Design review of a minibinder against an RNA polymerase alpha subunit C-terminal domain-containing protein

Target sequence, from Sphingobacteriaceae: MDMISHEEYLEALKKVKLFHLQLEKEIVKVKITDSNAAGKGILELLAQNASNRLFHAVKYFLELETSYRKIPYPSAEDVPVIFFTEEYTIKQLKPVRNLGNSTLVLLNSILRNAGYSTLREF

Starting binder, 88 residues: SSAYEIILEKYAIAVKGLYALVESAEPSMSDEDRRELERLKRELRNMIDRLERMLSSDASDEEIDRLRREISESFSEIEDQVEEILRR

Predicted structure:
């Protein structure tokens, strides 16, 4: 079947419009991070200040995010601290493997001690 | 590749998606509506060509973002025009 129905056509158009809006939101986040262009990478910060467990938990999460192109960075190592704190919330990270409540408290303490904003709850 | 370049690549995917959608237009459409969609298809082709040229160049982040802003506005206009035609 080479032809699509009128209804399928309209639904596909809605998906195109949604994807376009998501790209516009993504660029806003990049511009916020870019205004702080000399910023340290999140994995660099954690390599210097976190346990191996916390470091690898965040690294693995970001490897999935970058490999699926969910965020506009080519690798986990390229993700700035400020982008990370603006992109993700405690609620989003809590169900992630090895990022439970106590681990996220440690992550926030490292962020705070380094002079960065901590993760928002929501 | 920079974050701006990655986003521009995604823009090219989005524009190609709408181009393919317009290309699959229903054959029972009026001649007027079909001609209008063909005009929009040509505009989308031009956008694709511009995006691909930018991506194959050593463009600065500023140049990439300037093209992105222009494409985004034009793309929104075409999205709305396609929707209007489909709802007739």
């Amino acid at each position: 079947m080479d032809m699509i129905s009128h209804e399928e056509y309209l639904e596909a158009l809605k998906k195109v419009k949604l994807f376009h809006l998501q790209l516009e939101k993504e660029i806003v986040k990049v511009k916020i991070t870019d205004s702080n262009a000399a910023g340290k990478g999140i994995l660099e910060l954690l390599a210097q200040n976190a346990s191996n467990r916390l470091f690898h938990a965040v690294k693995y999460f970001l490897e999935l995010e970058t490999s699926y192109r969910k965020i506009p960075y080519p690798s986990a190592e390229d993700v700035p601290v400020i982008f990370f704190t603006e992109e993700y919330t405690i609620k989003q990270l809590k169900p992630v493997r090895n990022l439970g409540n106590s681990t996220l408290v440690l992550l926030n303490s490292i962020l705070r001690n380094a002079g960065y904003s901590t993760l928002r709850e929501f | 590749s920079s974050a701006y370049e990655i986003i521009l690549e995604k823009y090219a995917i989005a524009v190609k998606g709408l181009y393919a959608l317009v290309e699959s237009a229903e054959p029972s459409m009026s001649d007027e509506d079909r001609r209008e969609l063909e005009r929009l298809k040509r505009e989308l082709r031009n956008m694709i060509d511009r995006l691909e040229r930018m991506l194959s160049s050593d463009a600065s982040d500023e140049e990439i973002d300037r093209l992105r802003r222009e494409i985004s506005e034009s793309f929104s206009e075409i999205e709305d025009q396609v929707e209007e035609i489909l709802r007739r």

The site is mainly a helical stretch of the target, from Y9 to D34. It offers the hydrophobic L13, V16, F19, L23, I27 and V30, alongside the polar K17, H20, E24, E26 and K31. The binder lays helices 1 and 3 against it.

All structures and effects described here are computed predictions, and none has been tested experimentally. Each round mutates the baseline, meaning the best binder so far.

1. The S72V, F75L and L86R substitutions are predicted to reduce affinity sharply. In the baseline, these helix 3 residues respectively hydrogen-bond to target H20 and E24, pack against V16 and H20, and cover Y9 and L10. Valine lacks the bonding hydroxyl and arginine brings charge to a nonpolar contact, but the variant has no reliable pose to confirm either explanation.

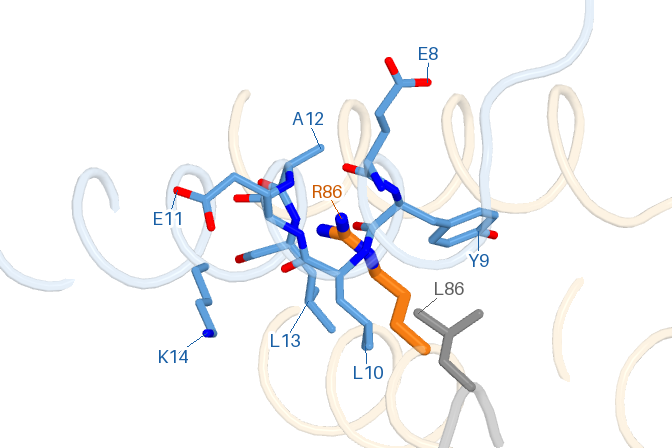
L86R overlaid on the baseline pose near target Y9, L10 and L13, with the old side chain gray, the new one orange and target residues blue. These views use one predicted model apiece and draw its polar contacts as dashes; the text follows the consensus of the predictions, so the two can differ.

2. Under the A25E, R68E and S76E variant, interaction is expected to be strongly disfavoured. Binder A25 and S76 only graze the target, whereas R68 forms a salt bridge with target E24. No clear binding mode emerges, though reversing that charge plausibly turns attraction into repulsion.

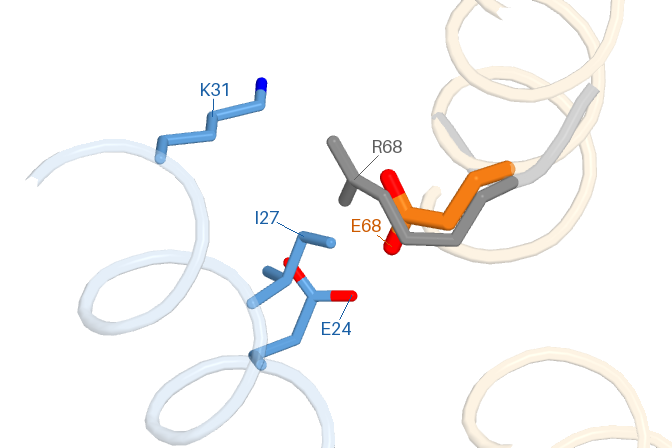
R68E overlaid on the baseline pose near target E24, I27 and K31.

3. As far as predicted binding goes, A3E, Y4M and D65P are highly detrimental. The variant cannot be placed with confidence. Methionine cannot reproduce the hydrogen bond from binder Y4 to target D34, proline forfeits a salt bridge to target K31, and glutamate puts charge where alanine meets target V30 and P72.

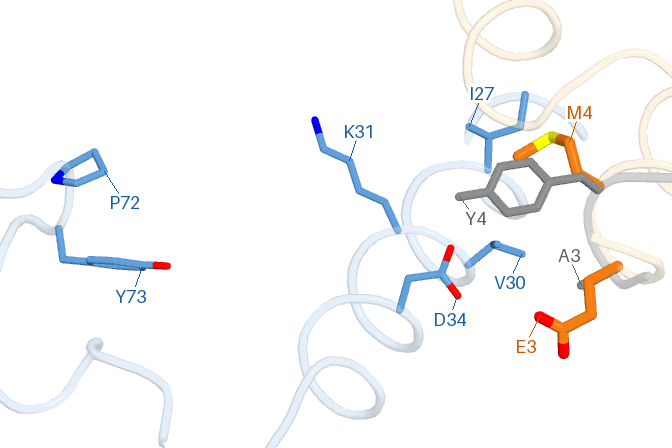
Y4M and A3E with target I27, V30, D34 and P72.

4. Within the binder, the I6K, I7P and R68K changes greatly decrease modelled affinity. The baseline isoleucines both rest on target P72, with I7 also reaching target E26 and I27. Proline may distort helix 1 and lysine at position 6 may pack poorly, although the resulting pose is uncertain.

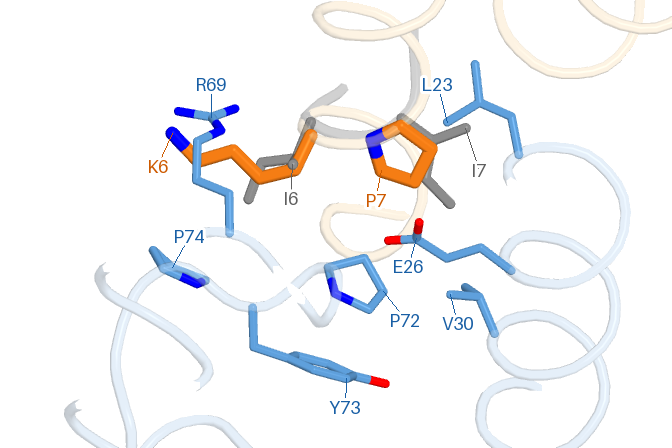
I7P and I6K overlaid on the baseline pose near target E26, P72 and Y73.

5. The I7D, S72Y and L86S mutations reduce predicted affinity severely, leaving no dependable pose. Polar side chains replace the hydrophobic ones facing target I27 and L10, and tyrosine may be too large for the serine's place beside target H20 and E24.

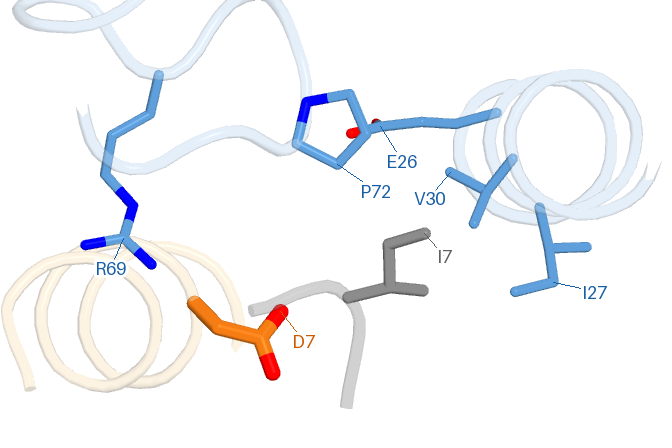
I7D overlaid on the baseline pose near target E26, I27 and P72.

6. With E9H, E79D and L86R, interaction is predicted to be heavily disfavoured. In the baseline, E9 pairs with target R69, E79 hydrogen-bonds to target H20, and L86 covers target Y9 and L10. Removing a charge, shortening a side chain and adding a charge could respectively disturb these contacts, but the variant's placement is unresolved.

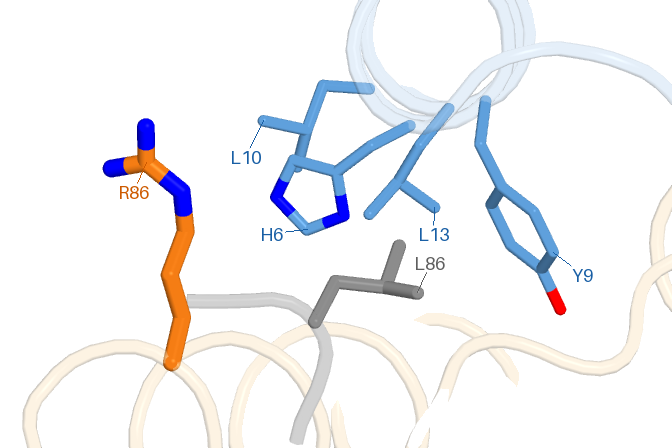
L86R overlaid on the baseline pose near target H6, Y9 and L10.

7. For computed binding, L18F, S76P and R87N are very detrimental. All the original residues touch the target only lightly and no trustworthy pose results, so contacts explain little. A proline within helix 3 may damage the fold.

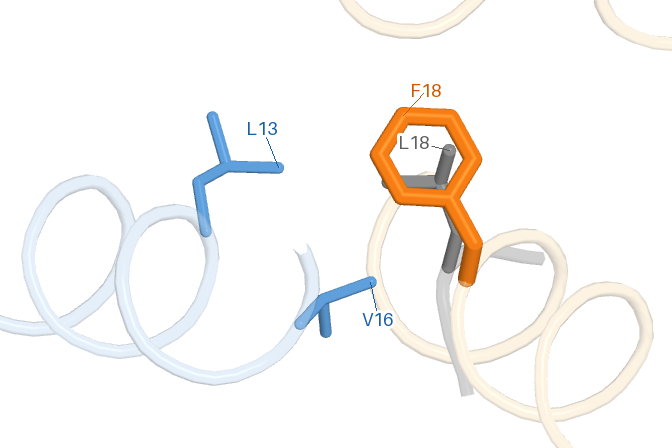
L18F with target L13 and V16.

8. The A3P, A14L and E79M changes increase the binder's predicted affinity, and all enter the baseline. Where alanine at position 14 reaches only target F19, leucine also meets V16, H20 and L23. Binder M79 trades target H20 for L13 while keeping K17, and P3 stays on target V30. Added hydrophobic packing probably outweighs the lost hydrogen bonds to H20 and the lost salt bridge from binder D80 to target K17, though no mutation is tested alone.

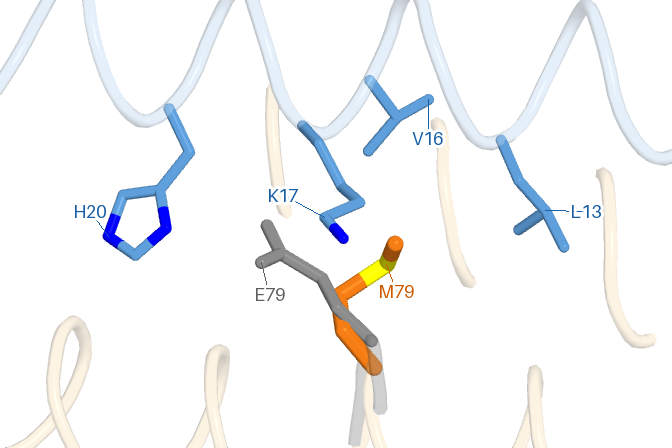
E79M with target L13, V16, K17 and H20.

9. The G17A, D65E and V82Y substitutions enhance modelled affinity and are carried forward. The longer E65 keeps the salt bridge to target K31 and adds packing against I27 and K31. Binder Y82 stays on target L13, while M79 gains target V16 and H20. Binder A17 makes no lasting contact but may stabilise helix 1 better than glycine.

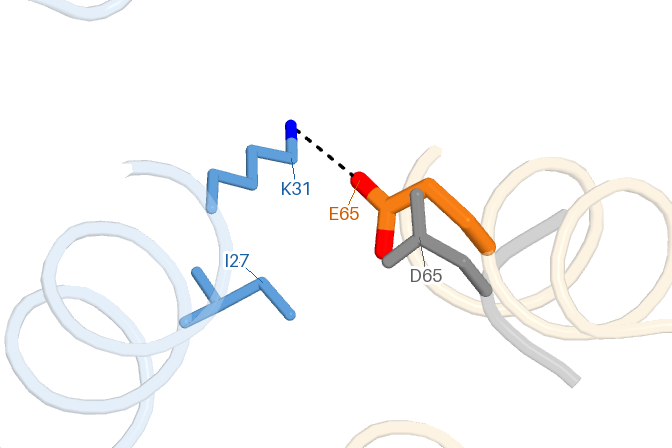
D65E with target I27 and K31.

10. Under the L14F, A25L and E83Q variant, interaction is expected to be strongly disfavoured. No credible pose is found. Phenylalanine may fit poorly where leucine sits among target V16, F19, H20 and L23, and neutral glutamine cannot keep the salt bridge to target K17.

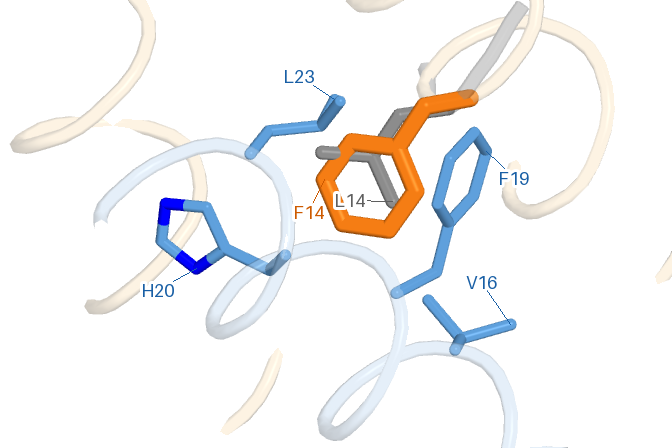
L14F overlaid on the baseline pose near target V16, F19, H20 and L23.

11. As far as predicted binding goes, R68N, F75I and L86T are highly detrimental. Asparagine gives up the salt bridge to target E24, while smaller, beta-branched residues replace those covering target V16 and H20, and Y9 and L10. Both packing and helix stability may suffer, but the complex is too uncertain to tell.

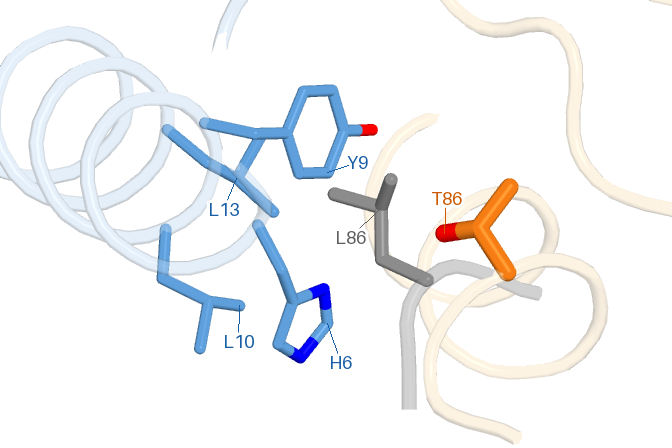
L86T with target H6, Y9, L10 and L13.

12. Within the binder, Y4W, K10L and R68M greatly decrease computed affinity. W4 keeps the tyrosine's contacts, including the hydrogen bond to target D34, and adds K31. Leucine at position 10 still touches target L23 but loses the salt bridge to E26, and M68 lets go of target E24 and I27. The missing charge pairs are the likeliest cause.

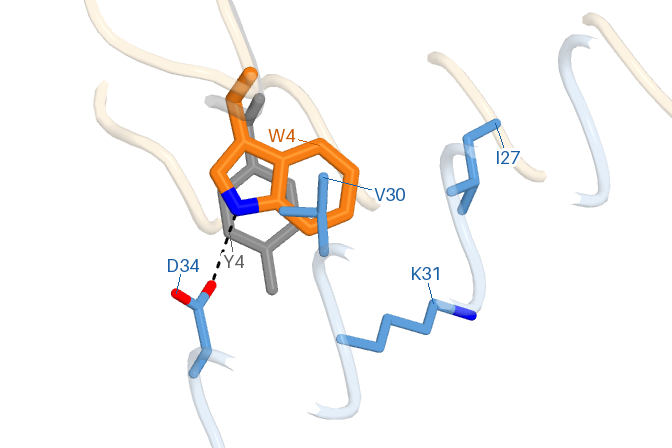
Y4W with target I27, V30, K31 and D34.

13. The I7V, M29F and E70D mutations enhance predicted affinity and join the baseline. V7 retains target E26 and I27 but leaves V30, while neither position 29 nor 70 steadily contacts the target. Elsewhere, binder Y82 and the backbone of L21 gain hydrogen bonds to target Y9, as the backbone of binder S24 loses its own. A subtle reseating may help, since the mutated residues' contacts do not explain the gain.

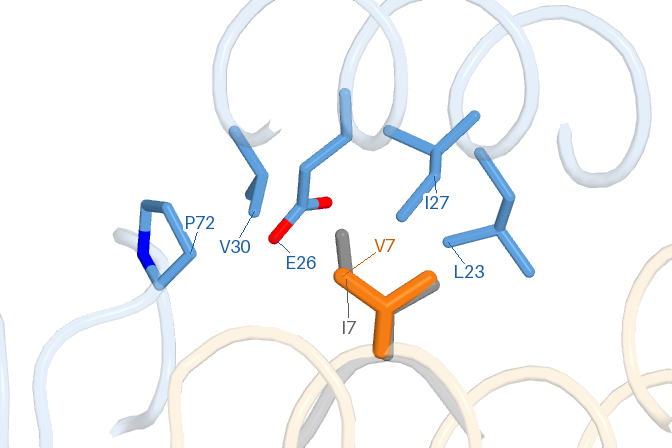
I7V near target E26, I27 and V30, with the old binder overlaid on the new pose.

14. With L14K, L18K and A25F, interaction is predicted to be heavily disfavoured. Lysine replaces the leucine nestled among target V16, F19, H20 and L23, and another lands near target L13. Burying charge on this largely nonpolar face is probably costly, although no firm pose shows it.

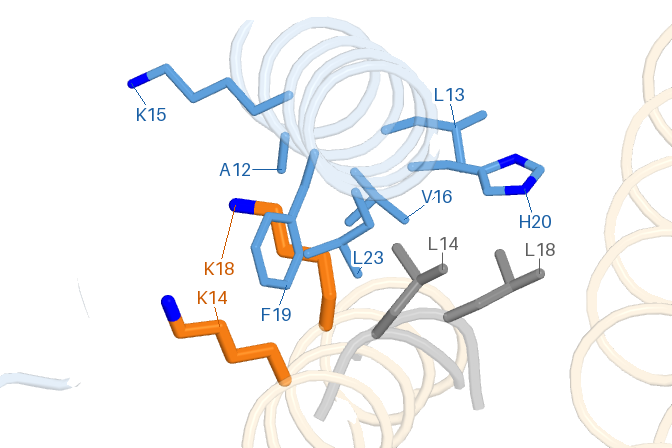
L14K and L18K overlaid on the baseline pose near target L13, V16, F19 and L23.

15. For modelled binding, V7Y, Y11F and V22Y are very detrimental. Lacking the hydroxyl, F11 loses the hydrogen bond to target E24, and it also leaves H20. Binder Y7 now bonds to E24 instead, and Y22 makes no stable contact. The pose shifts and binder Y4 loses target V30, K31 and D34, perhaps because tyrosine is too bulky at position 7.

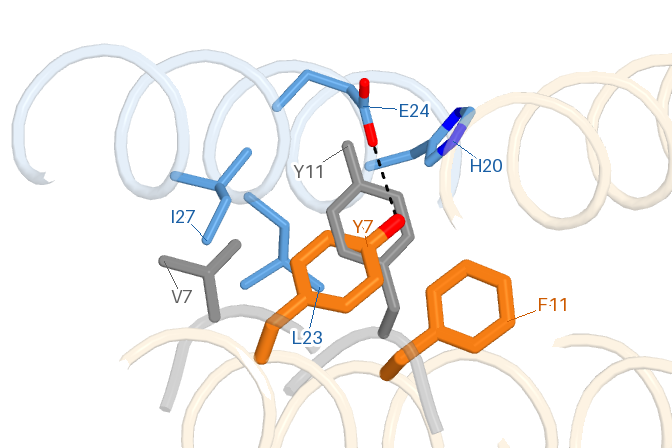
V7Y and Y11F near target H20, L23, E24 and I27, with the old binder overlaid on the new pose.

16. The Y11H, F75L and E83F changes decrease the binder's expected affinity. H11 keeps target L23 but loses H20 and the hydrogen bond to E24. L75 no longer reaches target V16, and F83 exchanges the salt bridge with target K17 for packing on L13. That new packing apparently fails to cover the losses.

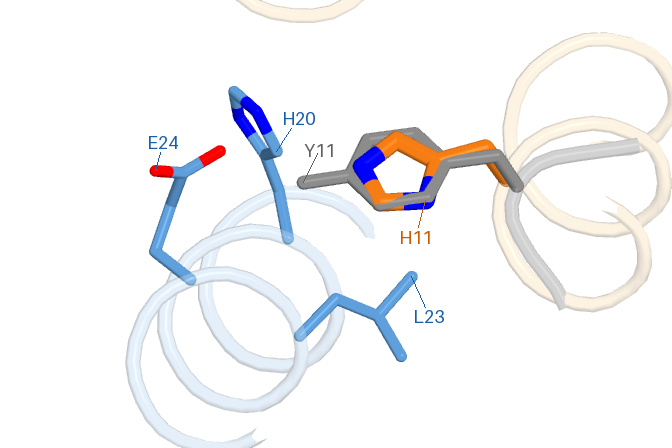
Y11H with target H20, L23 and E24.

17. The Y11H, L14F and E83Q substitutions reduce predicted affinity sharply. H11 again loses target H20 and E24, and Q83 holds target K17 by a hydrogen bond instead of a salt bridge. Despite its size, F14 keeps only target F19 and L23, suggesting that shape matters more than bulk here.

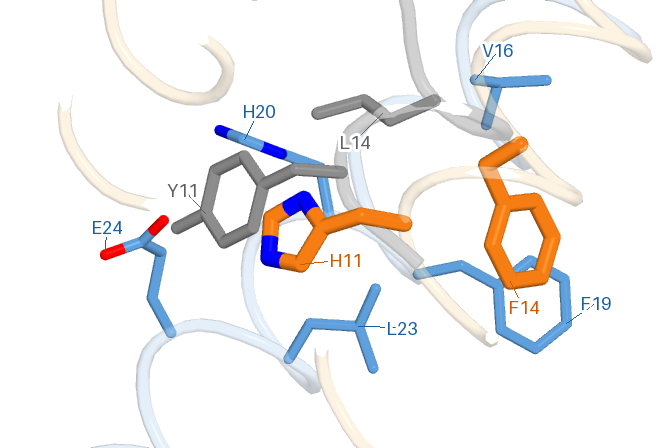
L14F and Y11H with target V16, F19, H20, L23 and E24.

18. Under the K10R, L14I and R69M variant, interaction is expected to be disfavoured. R10 keeps the positive charge yet loses the salt bridge to target E26, and I14 misses target V16 and F19. Removing binder R69 should ease repulsion from target K31, but seemingly not enough to compensate.

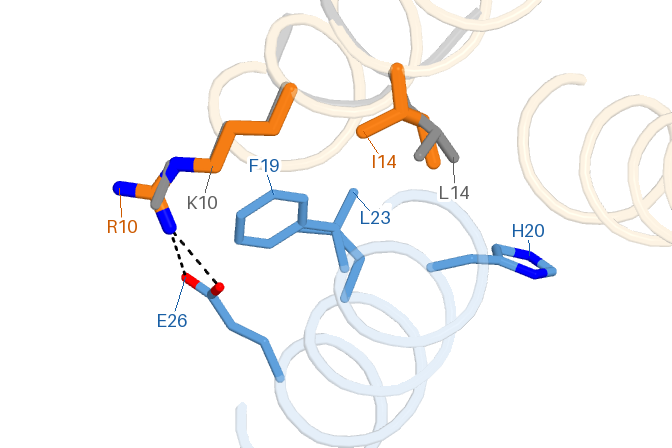
L14I and K10R near target F19, L23 and E26, with the old binder overlaid on the new pose.

The best design comes from round 13 and is predicted to bind far better than the start. It carries A3P, I7V, A14L, G17A, M29F, D65E, E70D, E79M and V82Y.

Final sequence: SSPYEIVLEKYAILVKALYALVESAEPSFSDEDRRELERLKRELRNMIDRLERMLSSDASDEEIERLRRDISESFSEIMDQYEEILRR

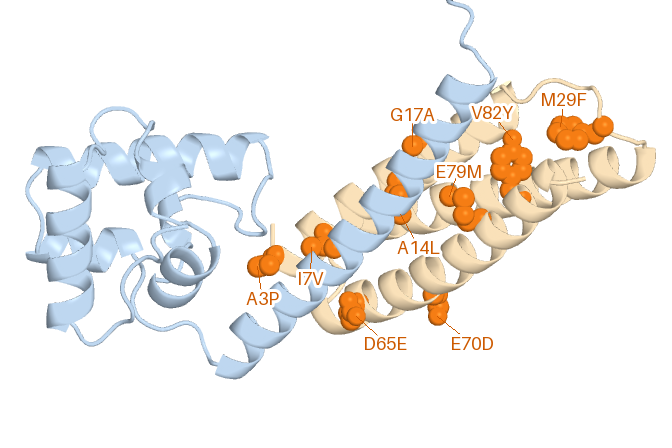
The final complex, with the target pale blue, the binder pale orange and side chains that differ from the start as orange spheres.

The predictions favour a hydrophobic centre bordered by specific polar partners, although grouped mutations make each preference an inference. On binder helix 1, leucine at 14 covers target V16, F19, H20 and L23 more fully than alanine, isoleucine or phenylalanine. A modest aliphatic residue suits position 7, and L21 covers target Y9, A12 and L13. On helix 3, F75, M79 and Y82 supply large side chains for packing.

Around this centre, the favoured designs keep hydrogen bonds from binder Y4 to target D34 and from binder Y11 and S72 to target E24. They also pair binder K10, E65, R68 and E83 with target E26, K31, E24 and K17, respectively. The predictions argue against trading those salt bridges for neutral side chains, placing charge at binder positions 7, 14 or 86, or adding bulk at 7 or 72. Proline is tolerated at position 3, near the start of helix 1, but appears best avoided deeper within either contacting helix.